# Fitting a minibinder to a Gilliamella DUF1364 protein

The target is a DUF1364 domain-containing protein from Gilliamella, possibly just one domain of it. The site comprises a long helix, the C-terminal tail beyond it, and neighbouring stretches from earlier in the chain.

Target sequence: MMIKQVIYRNSKWLDAVKSIEYCVLCGCYCQTQPAHRNEGKGMGMKTDDCACAALCNQCHYQIDNGKELTREERRILLDKAIVLTIIQLARRGKIGVMKA

Starting binder, a 93-residue helical miniprotein: SLEEAEEAARKAFREMKELARELRRKADEEEYADLIEVLDLLLEVIDRMLKKKFNTRYYEKAMMLLHDMLHHVIVFRGSEDEEDEEEEEEDSS

A model of the two together, with the target as the first chain:
Amino acid sequence: MMIKQVIYRNSKWLDAVKSIEYCVLCGCYCQTQPAHRNEGKGMGMKTDDCACAALCNQCHYQIDNGKELTREERRILLDKAIVLTIIQLARRGKIGVMKA
Amino acid sequence: SLEEAEEAARKAFREMKELARELRRKADEEEYADLIEVLDLLLEVIDRMLKKKFNTRYYEKAMMLLHDMLHHVIVFRGSEDEEDEEEEEEDSS
Repeated sequence: MMIKQVIYRNSKWLDAVKSIEYCVLCGCYCQTQPAHRNEGKGMGMKTDDCACAALCNQCHYQIDNGKELTREERRILLDKAIVLTIIQLARRGKIGVMKA
Repeated sequence: SLEEAEEAARKAFREMKELARELRRKADEEEYADLIEVLDLLLEVIDRMLKKKFNTRYYEKAMMLLHDMLHHVIVFRGSEDEEDEEEEEEDSS
């Protein structure tokens, strides 16, 4: 059976995320980097570029590799960060609705 | 702790609820029916998630619907929005 997944890739989205000048998790002023959601089982939010968070290097490392947090905690915090990043993009006018 | 992560996620979704309402209003103005439908479902699921103790099924459903919503929004960049939707395949034979 062929896989019919469409992976959303958008360099403009990633550029917009990088324009956020603070980490949405810790609040430190920094050059943020897009942290993509790890592939979820049965979820539609896989490696798509729109499913990423603006994180500092330290928070990104902790989400991916941190031993201070369980896997479940890391997943929830990353998803929270993704939500906060979307909110910031919208409030900065970087994303929005277009007439169909 | 897990409880702290869950509470933080709830706060983020509370803010997301406000954004979803704003986007829903704009989608209505643009008569973007598919987006309206996704936003109405997202708002309902967020409401259920916020009313109950943290429930993984509502949380996962909210993340799915949020992802659906994102496929309907666009990225504004200013004047030169030359977007390569298709990556040029490298000829390496």

All structures and effects described here are unverified predictions from a model, not measurements. Each trial mutated the best binder so far, the incumbent, and was compared with it. Mutated residues are always the binder's, and the partners they touch are the target's.

## Along the binder's helices

The first trial combined Glu15→Leu and Glu30→Arg. Glu15 grazed the target's Leu84, Ile87 and Arg91, while Glu30 rested against Lys99. Under this variant, the predicted interaction was essentially unaffected, and the starting design stayed. Leu15 remained as peripheral as before and Arg30 found no lasting partner, suggesting that the Lys99 contact was dispensable.

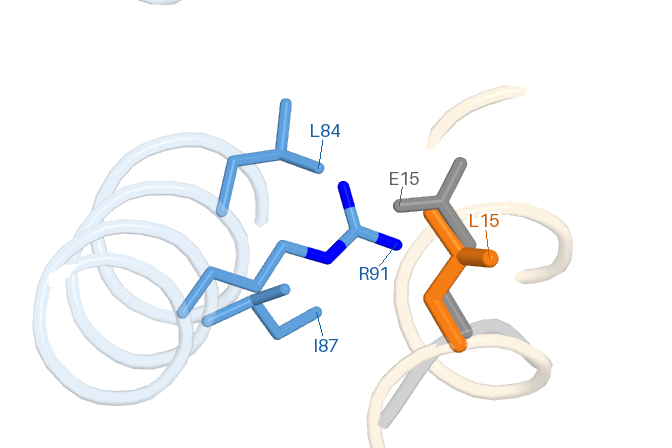
Glu15→Leu beside the target's Leu84, Ile87 and Arg91, with the old side chain gray, the new one orange and target residues blue. Each close-up shows one of several predicted models, with close polar atoms joined by dashes; only those that persist from model to model count as bonds in the text.

Next came Ala5→Ile and Glu60→Asp. Ala5 lay against Ile76 and Leu77, and Glu60 formed a salt bridge with Arg75. The modelled interface became stronger, making this the incumbent. Ile5 additionally reached Glu73, while Asp60 kept the bridge despite approaching the like-charged Asp79. Fuller hydrophobic packing at position 5 plausibly helped, though neither mutation was tested alone.

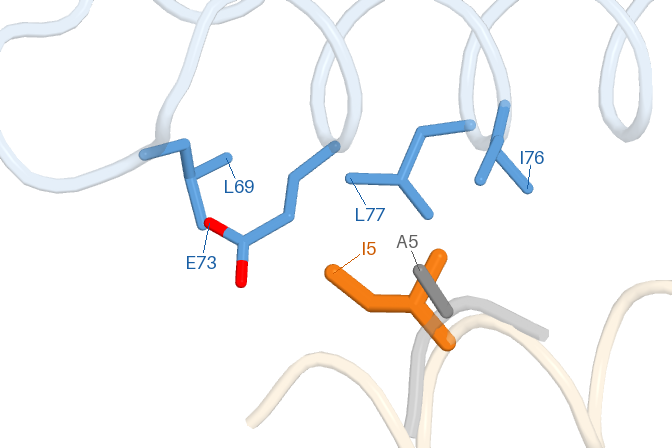
Ala5→Ile among the target's Leu69, Glu73, Ile76 and Leu77.

His71→Phe was paired with His72→Val. His71 touched Val6 and Tyr8 and hydrogen-bonded to Asp48, whereas His72 had no regular partner. With both present, the binder's hold was predicted to loosen. The pose shifted, Phe71 only brushed Cys50, and Val72 remained unengaged. Phenylalanine cannot replace histidine's side-chain hydrogen bond, which may have contributed.

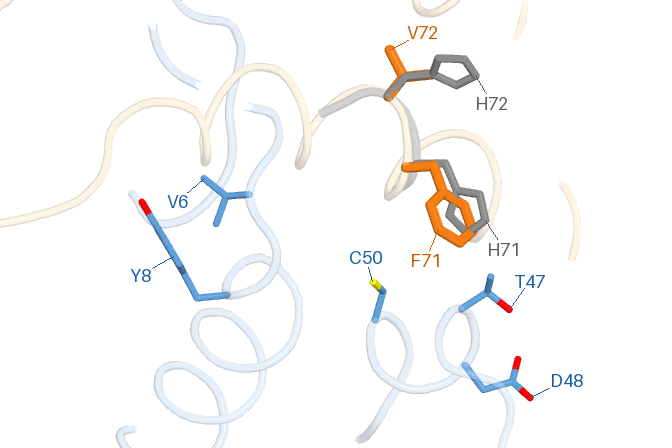
His71→Phe and His72→Val near the target's Tyr8, Asp48 and Cys50.

Leu19→Trp and Leu66→Phe enlarged side chains that met Ile87 and Ala90, and Ile86, respectively. The model's guess was that binding stayed much the same, so the incumbent remained. Trp19 touched Ile86, Ala90 and Ile95, and Phe66 added Val83. This greasy face apparently accommodated aromatic rings without rewarding them.

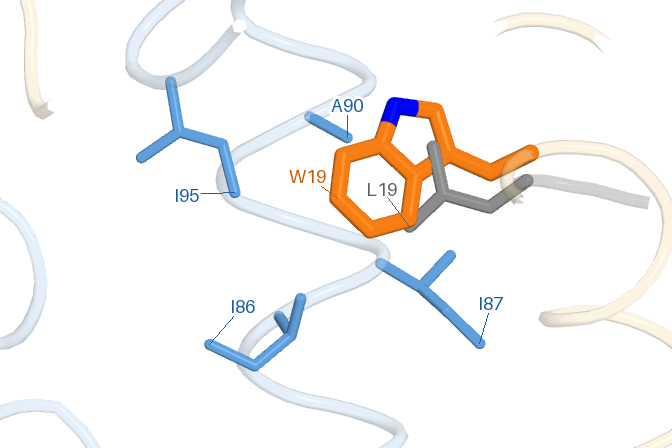
Leu19→Trp against the target's Ile86, Ile87, Ala90 and Ile95.

Ala27→Trp, Tyr59→Lys and Glu89→Lys followed. Ala27 skimmed Val97, and Glu89 had no steady contact. Tyr59 lay on Ile76 and Asp79 and hydrogen-bonded to the backbone of Ile76 and Lys80. Predicted binding suffered badly. In a shifted pose, Trp27 covered Gly96 through Met98, while Lys59 paired with Asp79 but approached Arg37 and Arg75. Charge repulsion, lost ring packing or bulk at position 27 could each have been responsible.

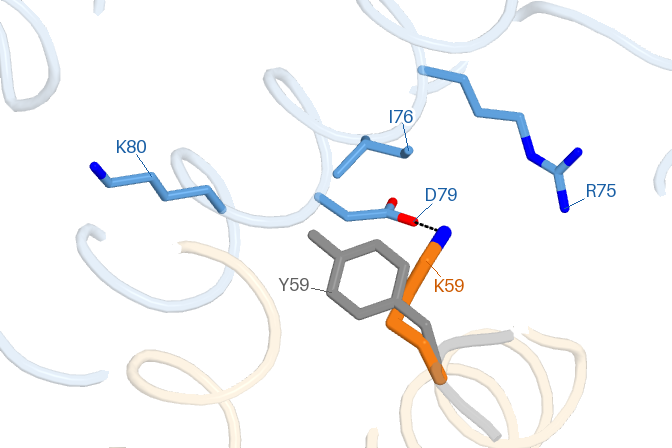
Tyr59→Lys beside the target's Arg75, Ile76, Asp79 and Lys80.

## Around the target's tail

Ala8→Leu arrived with Tyr32→Asn. Ala8 touched Lys80, and Tyr32 leaned on Val97 while hydrogen-bonding to Met98's backbone. Once these were made, the computed interaction was roughly preserved, and neither was adopted. Leu8 still met Lys80, and Asn32 kept the hydrogen bond. The binder's Lys26 and Glu30 now covered Val97, perhaps compensating for the missing ring.

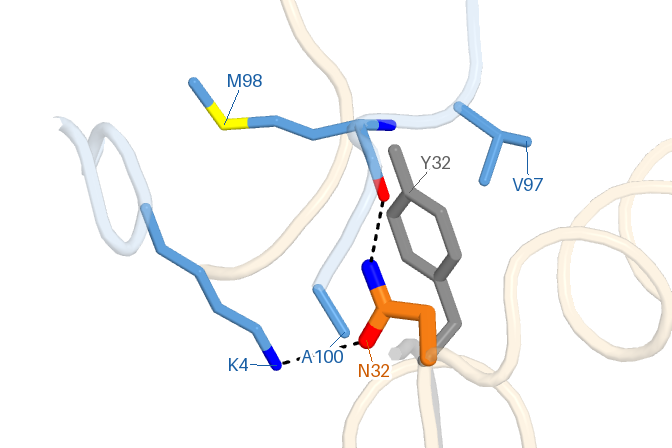
Tyr32→Asn near the target's Val97, Met98 and Ala100.

Tyr32→Asn was then combined with Glu31→Gly, at a position lacking stable contacts. The interaction was again predicted to be little affected, leaving the incumbent in place. Gly31 just reached Ala100, and Asn32 bonded as before. The binder's His71 lost its hydrogen bond to Asp48, so that bond alone seemed unlikely to explain the earlier His71→Phe result.

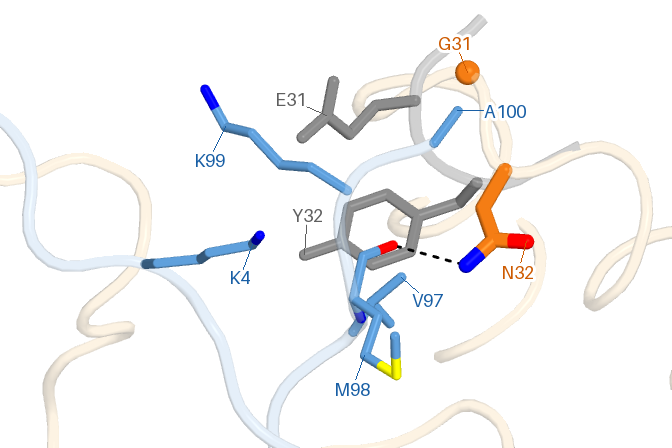
Tyr32→Asn and Glu31→Gly along the target's Val97, Met98, Lys99 and Ala100.

Another trial introduced Lys26→Arg, Val75→Ile and Glu85→Gln. Lys26 grazed Val97, Val75 rested on Trp13, and Glu85 had no lasting partner. The modelled interface became neither stronger nor weaker, and the incumbent stood. Ile75 added Lys12 while the other positions stayed marginal, so the extra reach apparently counted for little.

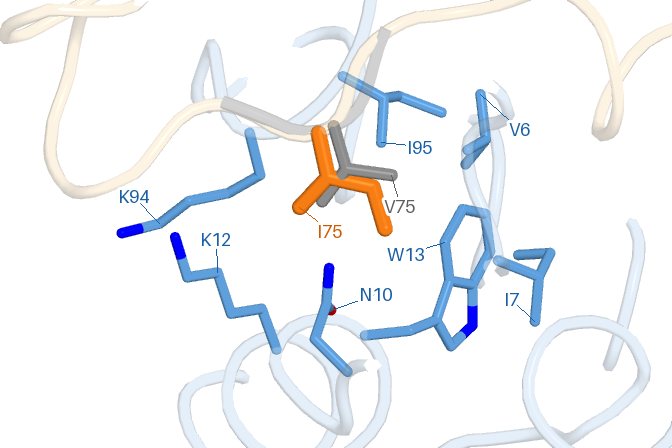
Val75→Ile beside the target's Lys12, Trp13, Lys94 and Ile95.

Tyr32→Val, Ile74→Pro and Val75→Lys came together. Alongside the contacts of Tyr32 with the tail and Val75 with Trp13, Ile74 touched Met98 and made a backbone-to-backbone hydrogen bond with Gly96. The predicted hold loosened sharply. The binder shifted, Val32 moved to Ala90, and Lys75 took over Ile74's contacts. Proline lacks a backbone NH and restricts the chain, so it may have forced this slip in register.

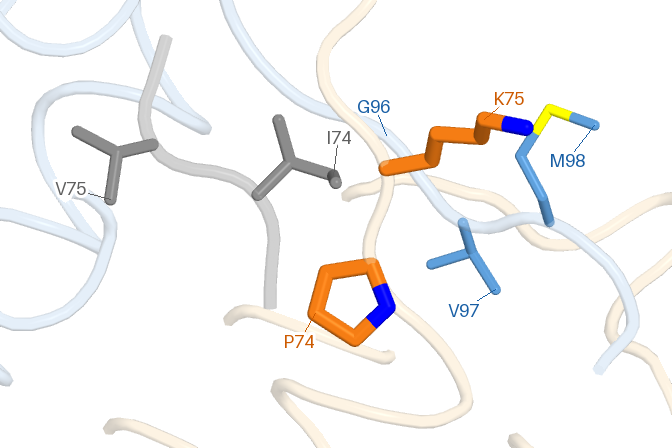
Val75→Lys and Ile74→Pro near the target's Gly96, Val97 and Met98, with the old binder superimposed on the new pose.

Ala27→Gly and Glu87→Thr altered one residue that skimmed Val97 and another with no steady partner. The model expected much weaker binding. Gly27 brushed Val97 and Lys99, and the pose moved, pulling the binder's Leu2 and Ile5 off Glu73. The mutated residues' contacts did not explain this, although glycine could have made the loop more flexible.

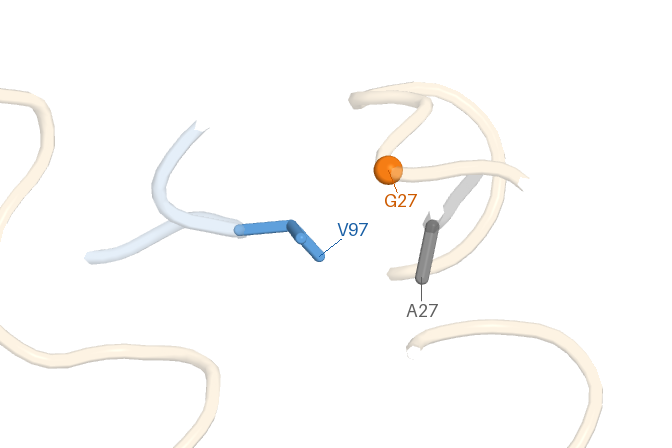
Ala27→Gly beside the target's Val97.

The same positions changed as Ala27→Gln and Glu87→Met, joined by Glu15→Lys. In the incumbent, Glu15 formed a salt bridge with Arg91. Predicted binding suffered, and the binder adopted a different pose. Gln27 grazed Ala100, while Lys15 and Met87 had no stable partners. Reversing the charge near Arg91 was one possible cause, and disturbing the loop at position 27 another.

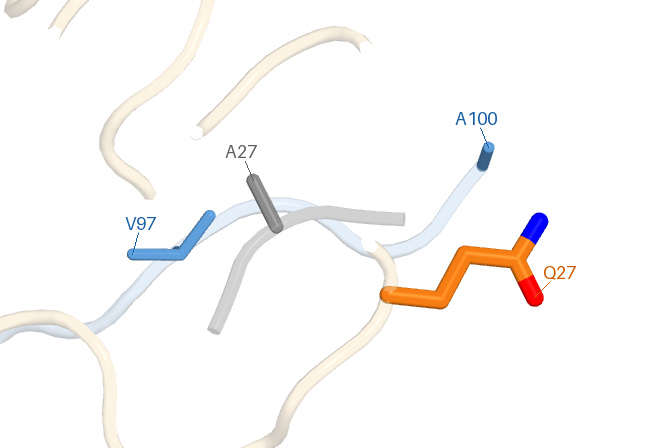
Ala27→Gln near the target's Val97 and Ala100.

## The helical face and its flanking loops

Ile5→Val trimmed the residue lying against Glu73, Ile76 and Leu77, while Glu85→Met changed an unengaged one. Once both were made, the computed interaction was largely preserved, and the incumbent kept Ile5. Val5 retained the same partners and Met85 found none, suggesting that either branched side chain suited this patch.

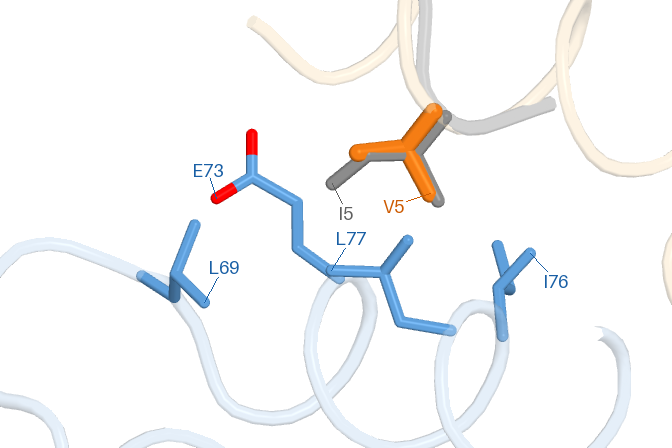
Ile5→Val among the target's Leu69, Glu73, Ile76 and Leu77.

Phe13→Ile and His67→Met replaced a ring touching Val83 and a hydrogen-bond partner of Asp48. Under this variant, the interaction was predicted to be strongly disfavoured. The model could not place the binder reliably, so no new contacts could be read. Lost aromatic packing or a poorly matched polar patch might have been involved.

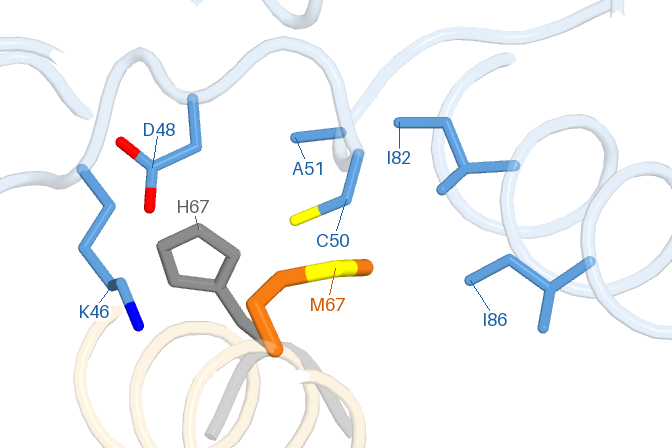
His67→Met near the target's Asp48, Cys50 and Ala51.

Tyr32→Asn returned with Leu43→Ile and Ile74→Arg. Tyr32 and Ile74 held the target's tail, while Leu43 had no consistent contact. The modelled interface was about as strong as before, and the incumbent stayed. Asn32 kept its hydrogen bond, and Arg74 preserved both the Gly96 backbone bond and the Met98 contact. Position 74 thus seemed to depend more on its backbone than on its side chain.

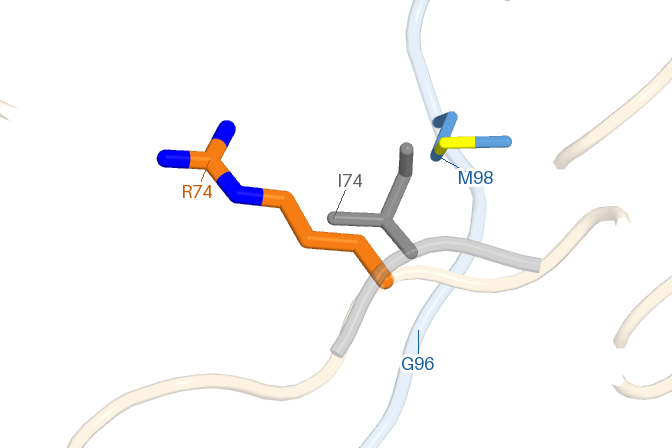
Ile74→Arg beside the target's Gly96 and Met98.

Glu6→Gln, Leu23→Phe and Val75→Leu were tried next. Glu6 had no steady partner, Leu23 touched Gly96, and Val75 rested on Trp13. The binder's hold was predicted to tighten, and this variant became the incumbent. Gln6 brushed Glu72 and Ile76, Phe23 spanned Gly96 and Val97, and Leu75 added Lys12. Broader coverage of the tail or removal of a negative charge near Glu72 may have helped. Ile75 had also reached Lys12 without benefit, and no mutation could be credited alone.

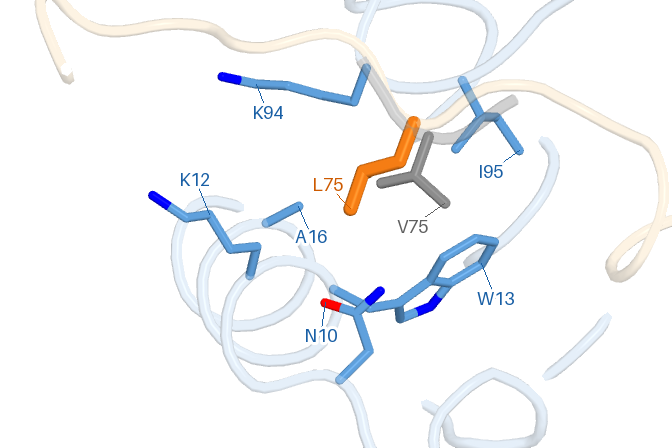
Val75→Leu near the target's Lys12, Trp13, Ala16 and Ile95.

Tyr59→Phe removed the hydroxyl from the residue bonding to the backbone of Ile76 and Lys80, while His67→Glu replaced a partner of Asp48. The model's guess was little change in binding, and the incumbent remained. Phe59 still lay on Ile76 and Asp79, and Glu67 touched Ala51 and formed a salt bridge with Arg37. Either the old hydrogen bonds mattered little or the new bridge offset their loss.

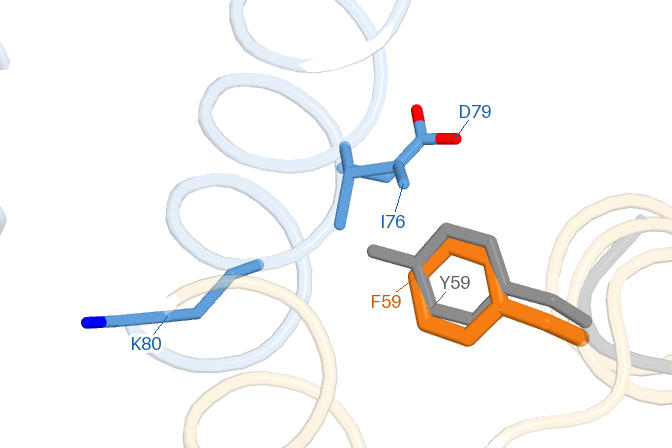
Tyr59→Phe against the target's Ile76, Asp79 and Lys80.

Tyr59→Phe was also combined with Glu15→Asp and Ala27→Trp. Glu15 touched Ile87 and paired with Arg91, while Ala27 skimmed Val97. Predicted binding suffered severely, and no dependable pose emerged. Since Phe59 had just been tolerated, albeit alongside Glu67, suspicion fell more on the shorter acid or the bulky tryptophan.

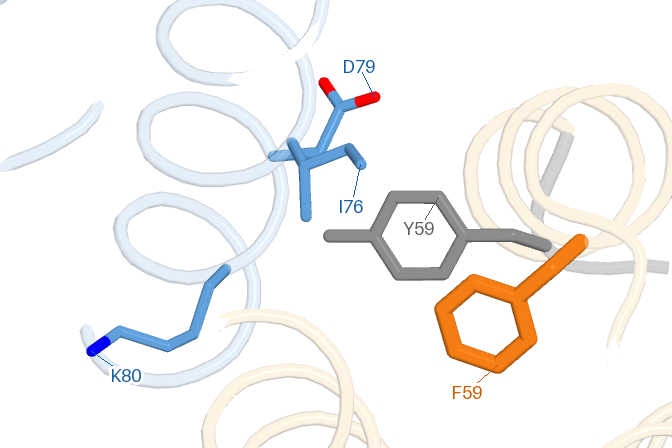
Tyr59→Phe near the target's Ile76, Asp79 and Lys80, with the variant superimposed on the earlier design's pose.

## What this target wants from a binder

The best design carried Ala5→Ile, Glu6→Gln, Leu23→Phe, Glu60→Asp and Val75→Leu, and was predicted to bind better than the start.

Final sequence: SLEEIQEAARKAFREMKELAREFRRKADEEEYADLIEVLDLLLEVIDRMLKKKFNTRYYDKAMMLLHDMLHHVILFRGSEDEEDEEEEEEDSS

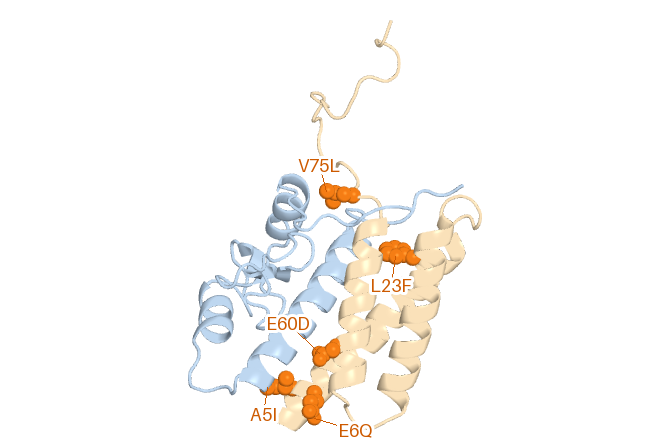
The final complex, with the target pale blue, the binder pale orange and side chains that differ from the start as orange spheres.

The predictions favour hydrophobic coverage of the target's long helix. That means isoleucine or valine at binder position 5 against Ile76 and Leu77, a ring at 59, and nonpolar residues at 13, 16, 19, 63, 66 and 70 along the face bearing Val83, Ile86 and Ile87. At the tail, they favour Phe23 over Gly96 and Val97, with backbone hydrogen bonds from binder positions 74 and 76. The binder's Leu75 covers the target's Trp13.

Around this core, the favoured pattern has acids at binder positions 15 and 60 facing Arg91 and Arg75, His71 near Asp48, and histidine or glutamate at 67. The predictions argue against proline at 74, lysine at 59, and replacing the binder's Ala27, since every variant altering it fared worse. These warnings all come from combined mutations, so individual blame remains uncertain.